The target is an ECF-subfamily sigma-24 subunit of RNA polymerase from Sphingobacteriaceae.

Target sequence: MREQSAWDDRSMWDGLVDGQQGAFTALVRRYTDTLYDYGMRLCTDEELVKDCVQEVFLFIWRRRQYLQQPVSLKFYLMKAVRNKIGRELPKWQMKEQLQESEYQFPDFFIELDEQTATPPAVRKRLKSYIDQLSPRQREILYLRFYEGLRQQKIAEMMNLNHQSVYNLLRGALVALKKKVDYETLIAYWCFFFVLLFFS

Starting nanobody, numbered sequentially along the chain: QVQLVETGGGLVQPGGSLKLSCAASGSISDLILTGWYRQAPGKQRELVATMFLNGGTYSEDSVKGRFTISRDNAKNTVYLQMNSLKPEDTAVYYCNAYRGFRGSPDYWGQGTQVTVSS

This is the structural model for those sequences.
Amino acid sequence: MREQSAWDDRSMWDGLVDGQQGAFTALVRRYTDTLYDYGMRLCTDEELVKDCVQEVFLFIWRRRQYLQQPVSLKFYLMKAVRNKIGRELPKWQMKEQLQESEYQFPDFFIELDEQTATPPAVRKRLKSYIDQLSPRQREILYLRFYEGLRQQKIAEMMNLNHQSVYNLLRGALVALKKKVDYETLIAYWCFFFVLLFFS
Amino acid sequence: QVQLVETGGGLVQPGGSLKLSCAASGSISDLILTGWYRQAPGKQRELVATMFLNGGTYSEDSVKGRFTISRDNAKNTVYLQMNSLKPEDTAVYYCNAYRGFRGSPDYWGQGTQVTVSS
């Protein structure tokens, strides 16, 4: 069981700007695992991901008196890590978006499986369907359903226009709808609930 | 598990220097933060200086320019070089480490006394 910080995100940011002891350490402790997990889904180079996460925190510390408090600290940090990783990859720097060959975004459904009593065969079948999607489609699904971002924020996160996010999401829903059986749908109802609304 | 042991404290005159050492019983290659806190009598423990695994540092403004944190990964040891010491630097100094990546607890040393007195 992880000890809950006395800081909420707003008070943490205020403390950071005021130079209060513990605010920056609380920031690092609250978000390191989230940023590391997201970064490792973007890039398989663990040492690069660790460095990028650390540099994001250091950037915030060094510029704390100049930065505006973000509306969503989690989104801000995830965006910062994504951007930092992108600048460190050569092929990313040549384009505004990650290339599929460098950009894996592997299976994120392990965490969903931990919260359900889903039979192993159903989990494997659903994973197989998701793995057939493009890396961008998998990231959009991850950001939409696991991180809870709206389409506009997903577009901002991934440096895509809103229409591209809509098209990628719709394409993913169409592809999954063609291959999803009834038992798989029931087993993952909370995930597919949004898919049914948008189909 | 990581155990942290501080050494190098002692009595020093104002304007003097000390170098604190924090030896770790295991690898520090996975510890996102390592660094130093201090606690003067009757006061709360406060940040002195911390180093990220990648070598980036942050520190309390009151010691900036006087204290330097460094690390030797081969020896699993973190250092605090303390220069231009003042009586207000008198405190017990604690080494701290936080793993962070893949979830883990804080580690704290037992502390070493630094006394700055004429």

All structures here are modelled, so every effect on binding is a prediction rather than a measurement.

Q: The starting nanobody is the first template, the best design so far. Its Leu33 rests on target Val28, while its Tyr58 lies against target Phe24 and Trp61 and hydrogen-bonds to Thr25. Good or bad for binding: Leu33→Phe/Tyr58→Arg?

A: Very bad, by prediction, and the template stays. The variant has no reliable placement on the target. Arginine may suit the aromatic patch poorly, or phenylalanine may crowd Val28; this step cannot separate the two.

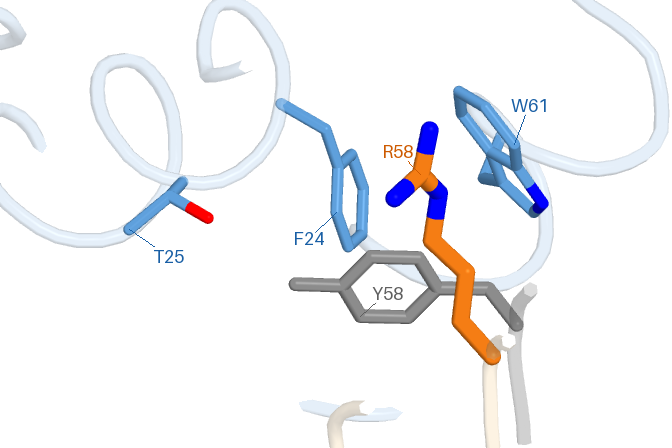
Tyr58→Arg near target Phe24, Thr25 and Trp61, with the old side chain gray, the new one orange and target residues blue. Each close-up shows one of several predicted models, with close polar atoms joined by dashes; the text follows the consensus of the predictions, so the two can differ.

Q: Binder Leu31 has no lasting contact, and Asp106 in CDR3 forms a salt bridge with target Arg29. Would dropping Leu31→Phe/Asp106→Glu mean missing a better binder?

A: Yes, predicted binding improves, and this becomes the template. Phe31 has no regular partner either, and Glu106 keeps the salt bridge. Binder Ile32 gains contact with target Val28, while binder Tyr37 loses its hydrogen bond to Thr25. Glutamate's longer reach may help, but neither substitution is tested alone.

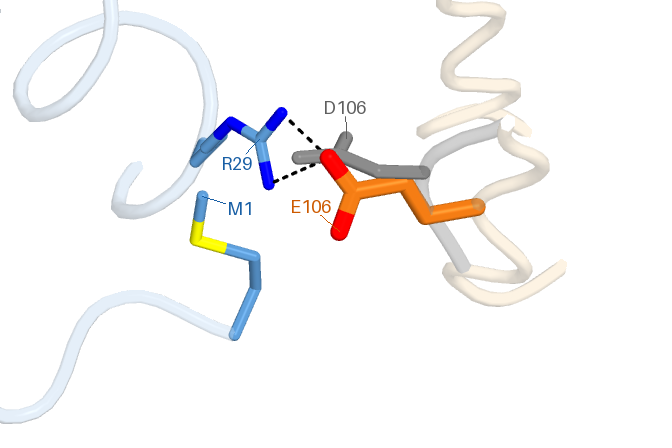
Asp106→Glu with target Met1 and Arg29.

Q: In this template's CDR1, Asp30 only grazes target Lys50, and Leu33 meets target Val28. Should Asp30→Trp/Leu33→Ile be considered a gain-of-binding variant?

A: No, it is predicted to lose heavily and is discarded. Its position on the target is uncertain. Losing an acid near Lys50, adding a bulky ring or branching the side chain differently beside Val28 could each contribute.

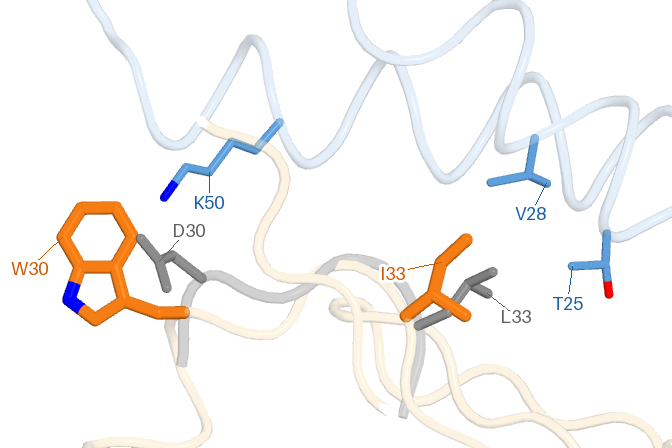
Asp30→Trp/Leu33→Ile laid onto the earlier design's pose, with target Thr25, Val28 and Lys50.

Q: Binder Arg99 sits in CDR3 without a consistent partner on the target. Arg99→Lys: keep or toss, binding-wise?

A: Either, since predicted binding hardly moves; the template retains arginine. Lys99 also stays unengaged, though binder Glu60 gains a hydrogen bond to target Gln21. Exchanging positive side chains away from the contact surface probably changes little.

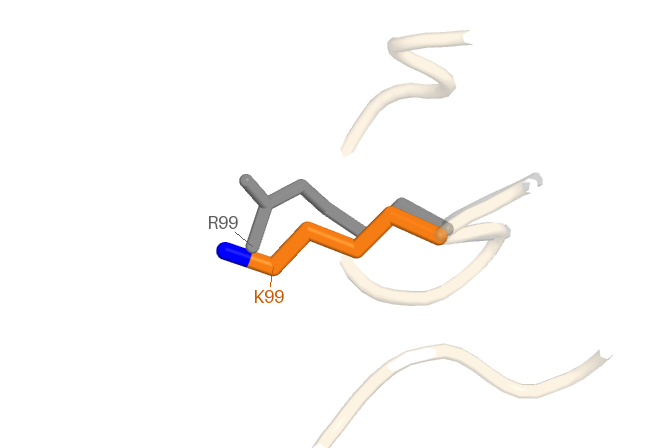
Arg99→Lys, with no target residue close enough to draw.

Q: Binder Tyr58, in CDR2, lies against target Phe24 and Trp61. Good or bad for binding: Tyr58→Lys?

A: Bad, with a large predicted loss, so tyrosine stays. Lys58 reaches Trp61 but not Phe24. Binder Phe52 also loses target Phe57, and hydrogen bonds disappear between the binder's Leu53 backbone and target Gln54, and between binder Asn54 and target Glu55. A narrow, charged chain probably cannot cover this aromatic patch as a ring does.

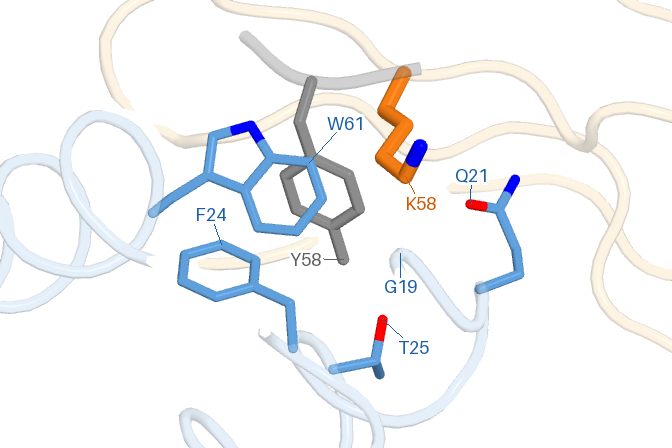
Tyr58→Lys with target Gly19, Gln21, Phe24, Thr25 and Trp61.

Q: Next door, binder Thr57 makes no sustained contact with the target. Would leaving out Thr57→Tyr mean missing a better binder?

A: No, it is expected to bind about the same, and the template is unchanged. Tyr57 just brushes target Leu58, apparently too lightly for the added ring to matter.

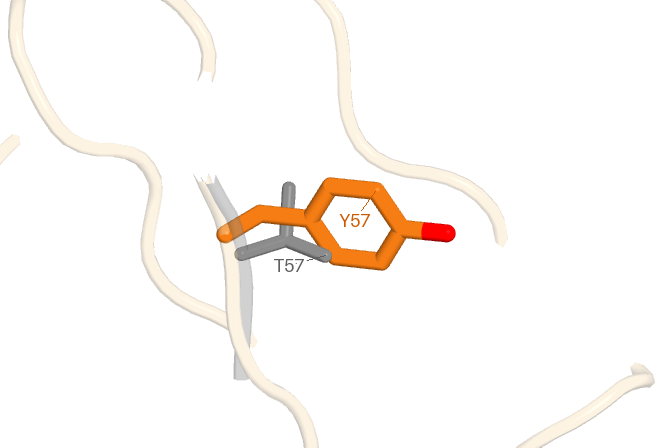
Thr57→Tyr, with no target residue near enough to show.

Q: Binder Tyr58 covers target Phe24 and Trp61. Binder Tyr98, in CDR3, leans on target Arg29 and hydrogen-bonds to its backbone. Does Tyr58→Phe/Tyr98→Arg count as a gain-of-binding variant?

A: No, predicted binding falls sharply, and both tyrosines remain. No dependable binding arrangement emerges. Phe58 keeps the ring and loses only a hydroxyl, whereas Arg98 could put like charges together at Arg29. That makes Arg98 the likelier cause on chemical grounds, without clearing Phe58.

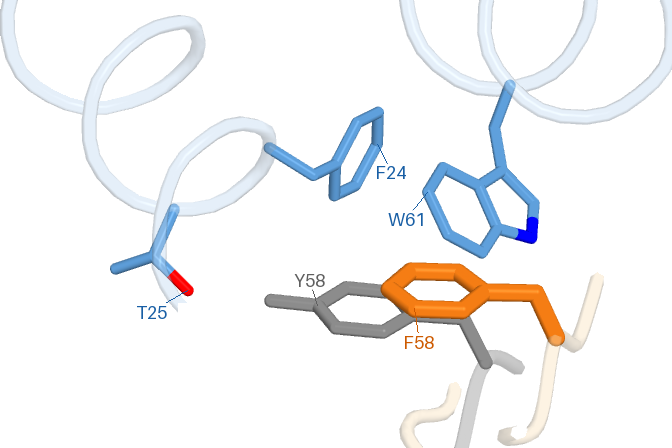
Tyr58→Phe with target Phe24, Thr25 and Trp61.

Q: Binder Asn54 contacts target Gln54, with a backbone hydrogen bond there, and also hydrogen-bonds to Glu55. Binder Glu106 pairs with target Arg29. Asn54→Tyr/Glu106→Asp: keep or toss?

A: Toss; modelled binding is much worse. Tyr54 lies against target Asp51 and Gln54 without asparagine's hydrogen bonds, while Asp106 preserves the salt bridge. A small amide probably suits this polar, acidic stretch better than a ring, although the return to aspartate may also cost something.

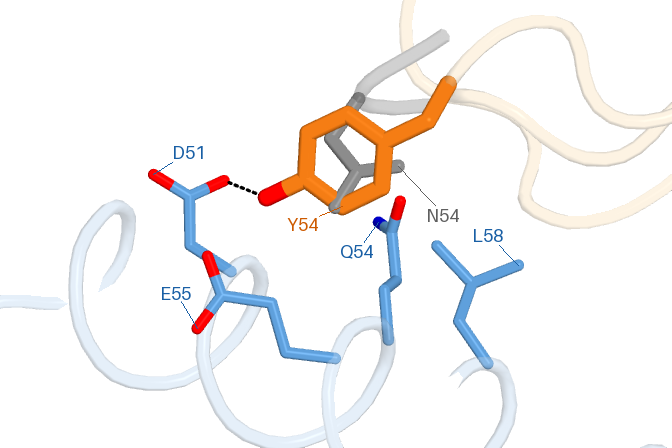
Asn54→Tyr with target Asp51, Gln54, Glu55 and Leu58.

Q: Binder Leu33 touches target Val28, and binder Tyr58 touches Phe24 and Trp61. Good or bad for binding: Leu33→Lys/Tyr58→Ser?

A: Very bad in the prediction, so neither is carried forward. The nanobody finds no convincing seat. Lysine brings charge to a nonpolar contact near target Arg29, and serine is probably too small to cover the aromatic pair. Either could be enough.

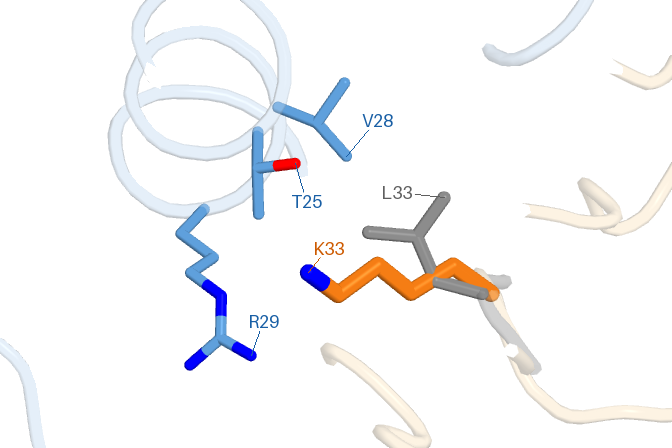
Leu33→Lys laid onto the earlier design's pose, with target Thr25, Val28 and Arg29.

Q: Binder Tyr98 lies along target Arg29 and hydrogen-bonds to its backbone. Would skipping Tyr98→Lys mean missing a better binder?

A: No, drop it; predicted binding declines steeply. This substitution alone leaves the complex without a trustworthy pose. As with arginine earlier, a likely explanation is that a positive chain replaces a ring that fitted against the positively charged Arg29.

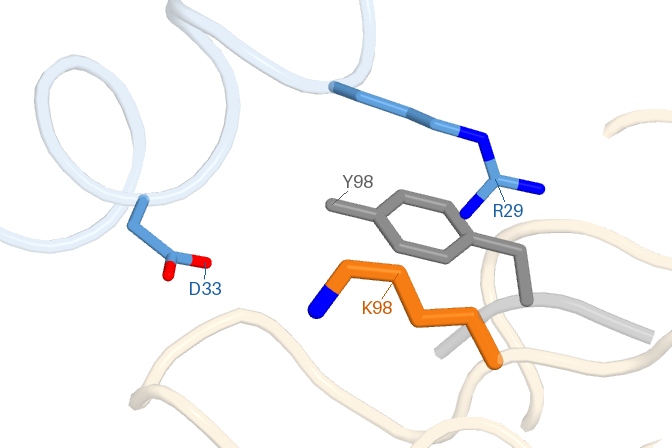
Tyr98→Lys with target Arg29 and Asp33.

Q: In the binder's CDR3, Gly100 skims target Thr32 and Asp33, and Gly103 skims Asp33. Should Gly100→Glu/Gly103→Ser be considered a gain-of-binding variant?

A: No, the predicted loss is large, and the glycines stay. The variant cannot be placed with confidence. Glycine allows tight turns and close approach, so added side chains may distort the loop, and Glu100 may also repel Asp33. Their separate effects are unknown.

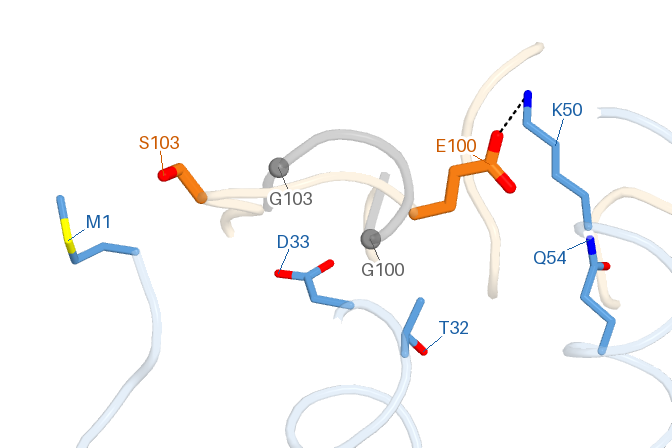
Gly100→Glu/Gly103→Ser with target Met1, Thr32, Asp33, Lys50 and Gln54.

Q: Binder Leu53 rests against target Gln54 and makes a backbone hydrogen bond to it. Binder Phe101 nestles among target Thr32, Tyr36 and Lys50. Leu53→Phe/Phe101→Pro: keep or toss?

A: Toss; computed binding worsens greatly. Phe53 touches Lys50 and Gln54 but lacks the hydrogen bond, and Pro101 trades phenylalanine's contacts for target Asp33. Binder Ile32 loses Val28 and Gln54, and binder Asn54 loses its bond to Glu55, though Arg102 gains a salt bridge with target Asp37. Proline probably leaves the aromatic site unfilled, but extra bulk at 53 may share the blame.

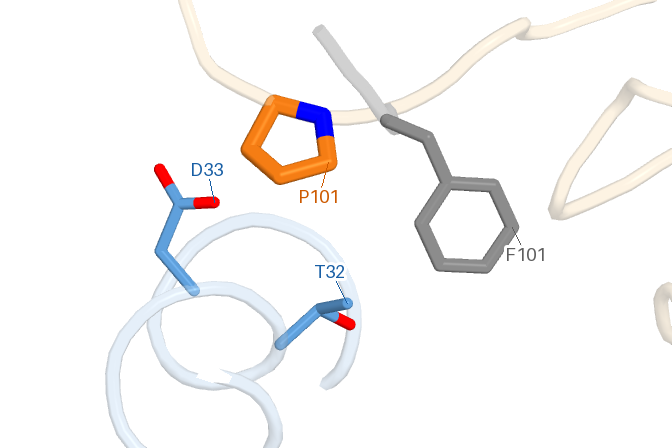
Phe101→Pro with target Thr32 and Asp33, the old binder laid onto the new pose.

Q: Binder Thr57 has no regular partner on the target. Good or bad for binding: Thr57→Leu?

A: Neither, as predicted, so threonine stays. Leu57 also remains unengaged. Binder Tyr58 gains contact with target Gln21, and Ser104 a hydrogen bond to Asp33, while the Leu53 backbone bond to Gln54 and the Asn54 bond to Glu55 disappear. With tyrosine also neutral, position 57 looks tolerant, and those hydrogen bonds may be replaceable.

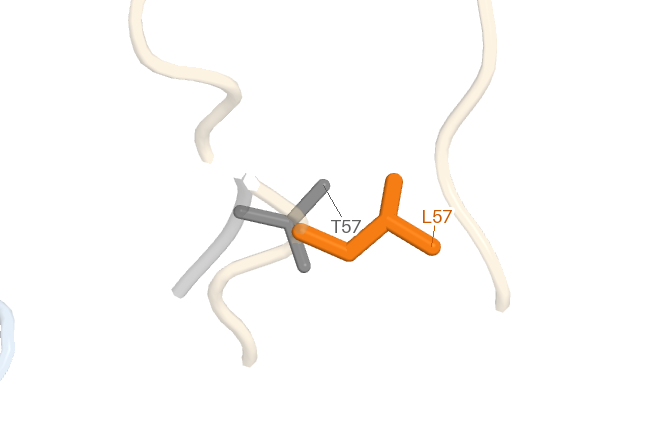
Thr57→Leu, the old binder laid onto the new pose, with no target residue close enough to draw.

Q: Binder Leu53 meets target Gln54 through close contact and a backbone hydrogen bond, and Phe101 sits against target Thr32, Tyr36 and Lys50. Would dropping Leu53→Ala/Phe101→Tyr mean missing a better binder?

A: Yes, it is predicted to bind better and becomes the template. Ala53 gives up the packing but retains the backbone bond. Tyr101 keeps the ring's contacts and adds a hydrogen bond to Gln54. Its hydroxyl plausibly satisfies that amide, and alanine may make room, but the credit belongs to the pair.

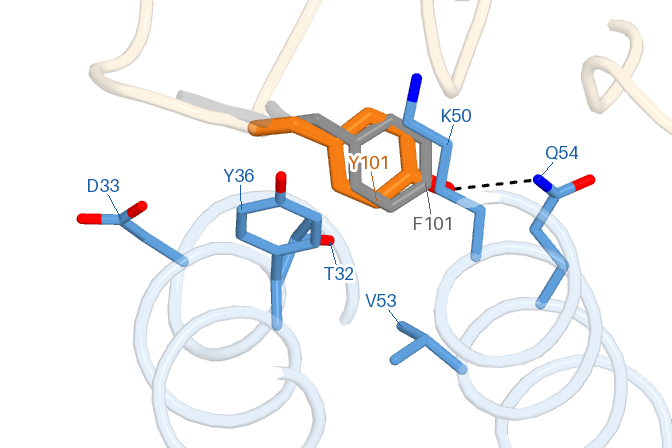
Phe101→Tyr with target Thr32, Asp33, Tyr36, Lys50, Val53 and Gln54.

Q: Binder Ile32, in CDR1, now fits against target Val28, Thr32, Gln54 and Phe57. Is Ile32→Leu a gain-of-binding variant?

A: Yes, it gains predicted binding and is carried forward. Leu32 keeps those contacts except Phe57. Binder Tyr58 hydrogen-bonds to target Thr25, Asp61 forms a salt bridge with Arg64, and Arg102 makes a backbone hydrogen bond to Asp33. Binder Asp30 loses its salt bridge with Lys50, Leu33 leaves Val28, and Asn96 loses a hydrogen bond to Arg29. The local contacts do not explain the gain; leucine's different branching may let the whole nanobody settle better.

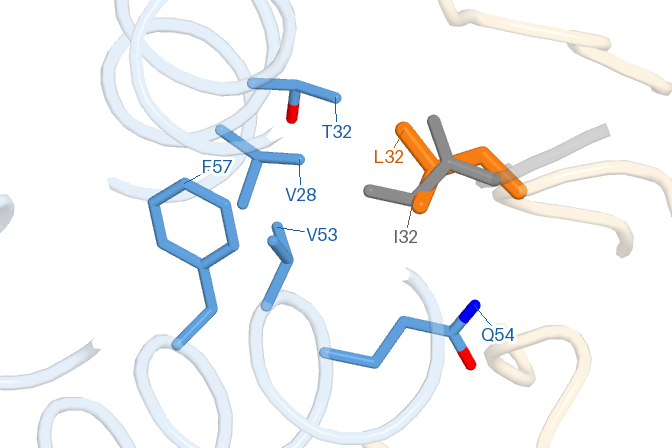
Ile32→Leu with target Val28, Thr32, Val53, Gln54 and Phe57.

The best design overall carries Leu31→Phe/Ile32→Leu/Leu53→Ala/Phe101→Tyr/Asp106→Glu. It has a confidently modelled interface and is predicted to bind far better than the starting nanobody.

Final sequence: QVQLVETGGGLVQPGGSLKLSCAASGSISDFLLTGWYRQAPGKQRELVATMFANGGTYSEDSVKGRFTISRDNAKNTVYLQMNSLKPEDTAVYYCNAYRGYRGSPEYWGQGTQVTVSS

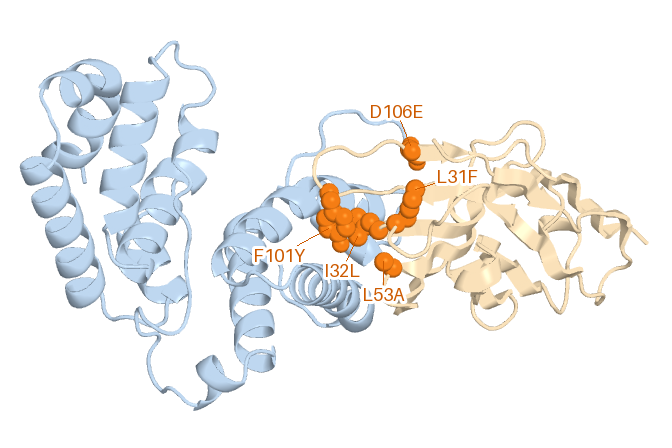
The final complex, with the target pale blue, the binder pale orange and side chains that differ from the start as orange spheres.

On this largely helical surface, the predictions favor nonpolar and aromatic side chains bordered by polar partners. Binder position 32 prefers leucine to isoleucine against target Val28, Thr32 and Gln54. Binder Phe52, never varied, covers target Phe24, Val28, Gln54, Phe57 and Leu58. Tyrosine suits binder position 58 against Phe24 and Trp61, position 98 against Arg29, and position 101, alongside a small Ala53, against Thr32, Tyr36, Lys50 and Gln54.

Around these, the favored design has asparagine at 54 for target Asp51, Gln54 and Glu55, and salt bridges from binder Glu106 to Arg29, Arg102 to Asp37 and Asp61 to Arg64. Binder positions 57 and 99 offer no predicted gain with the substitutions tried.

The predictions argue most directly against lysine in place of Tyr58 or Tyr98. With less certainty, because the substitutions come in pairs, they also discourage replacing Asp30 or Leu33, adding bulk at 53 or 54, putting proline at 101, and giving side chains to Gly100 and Gly103.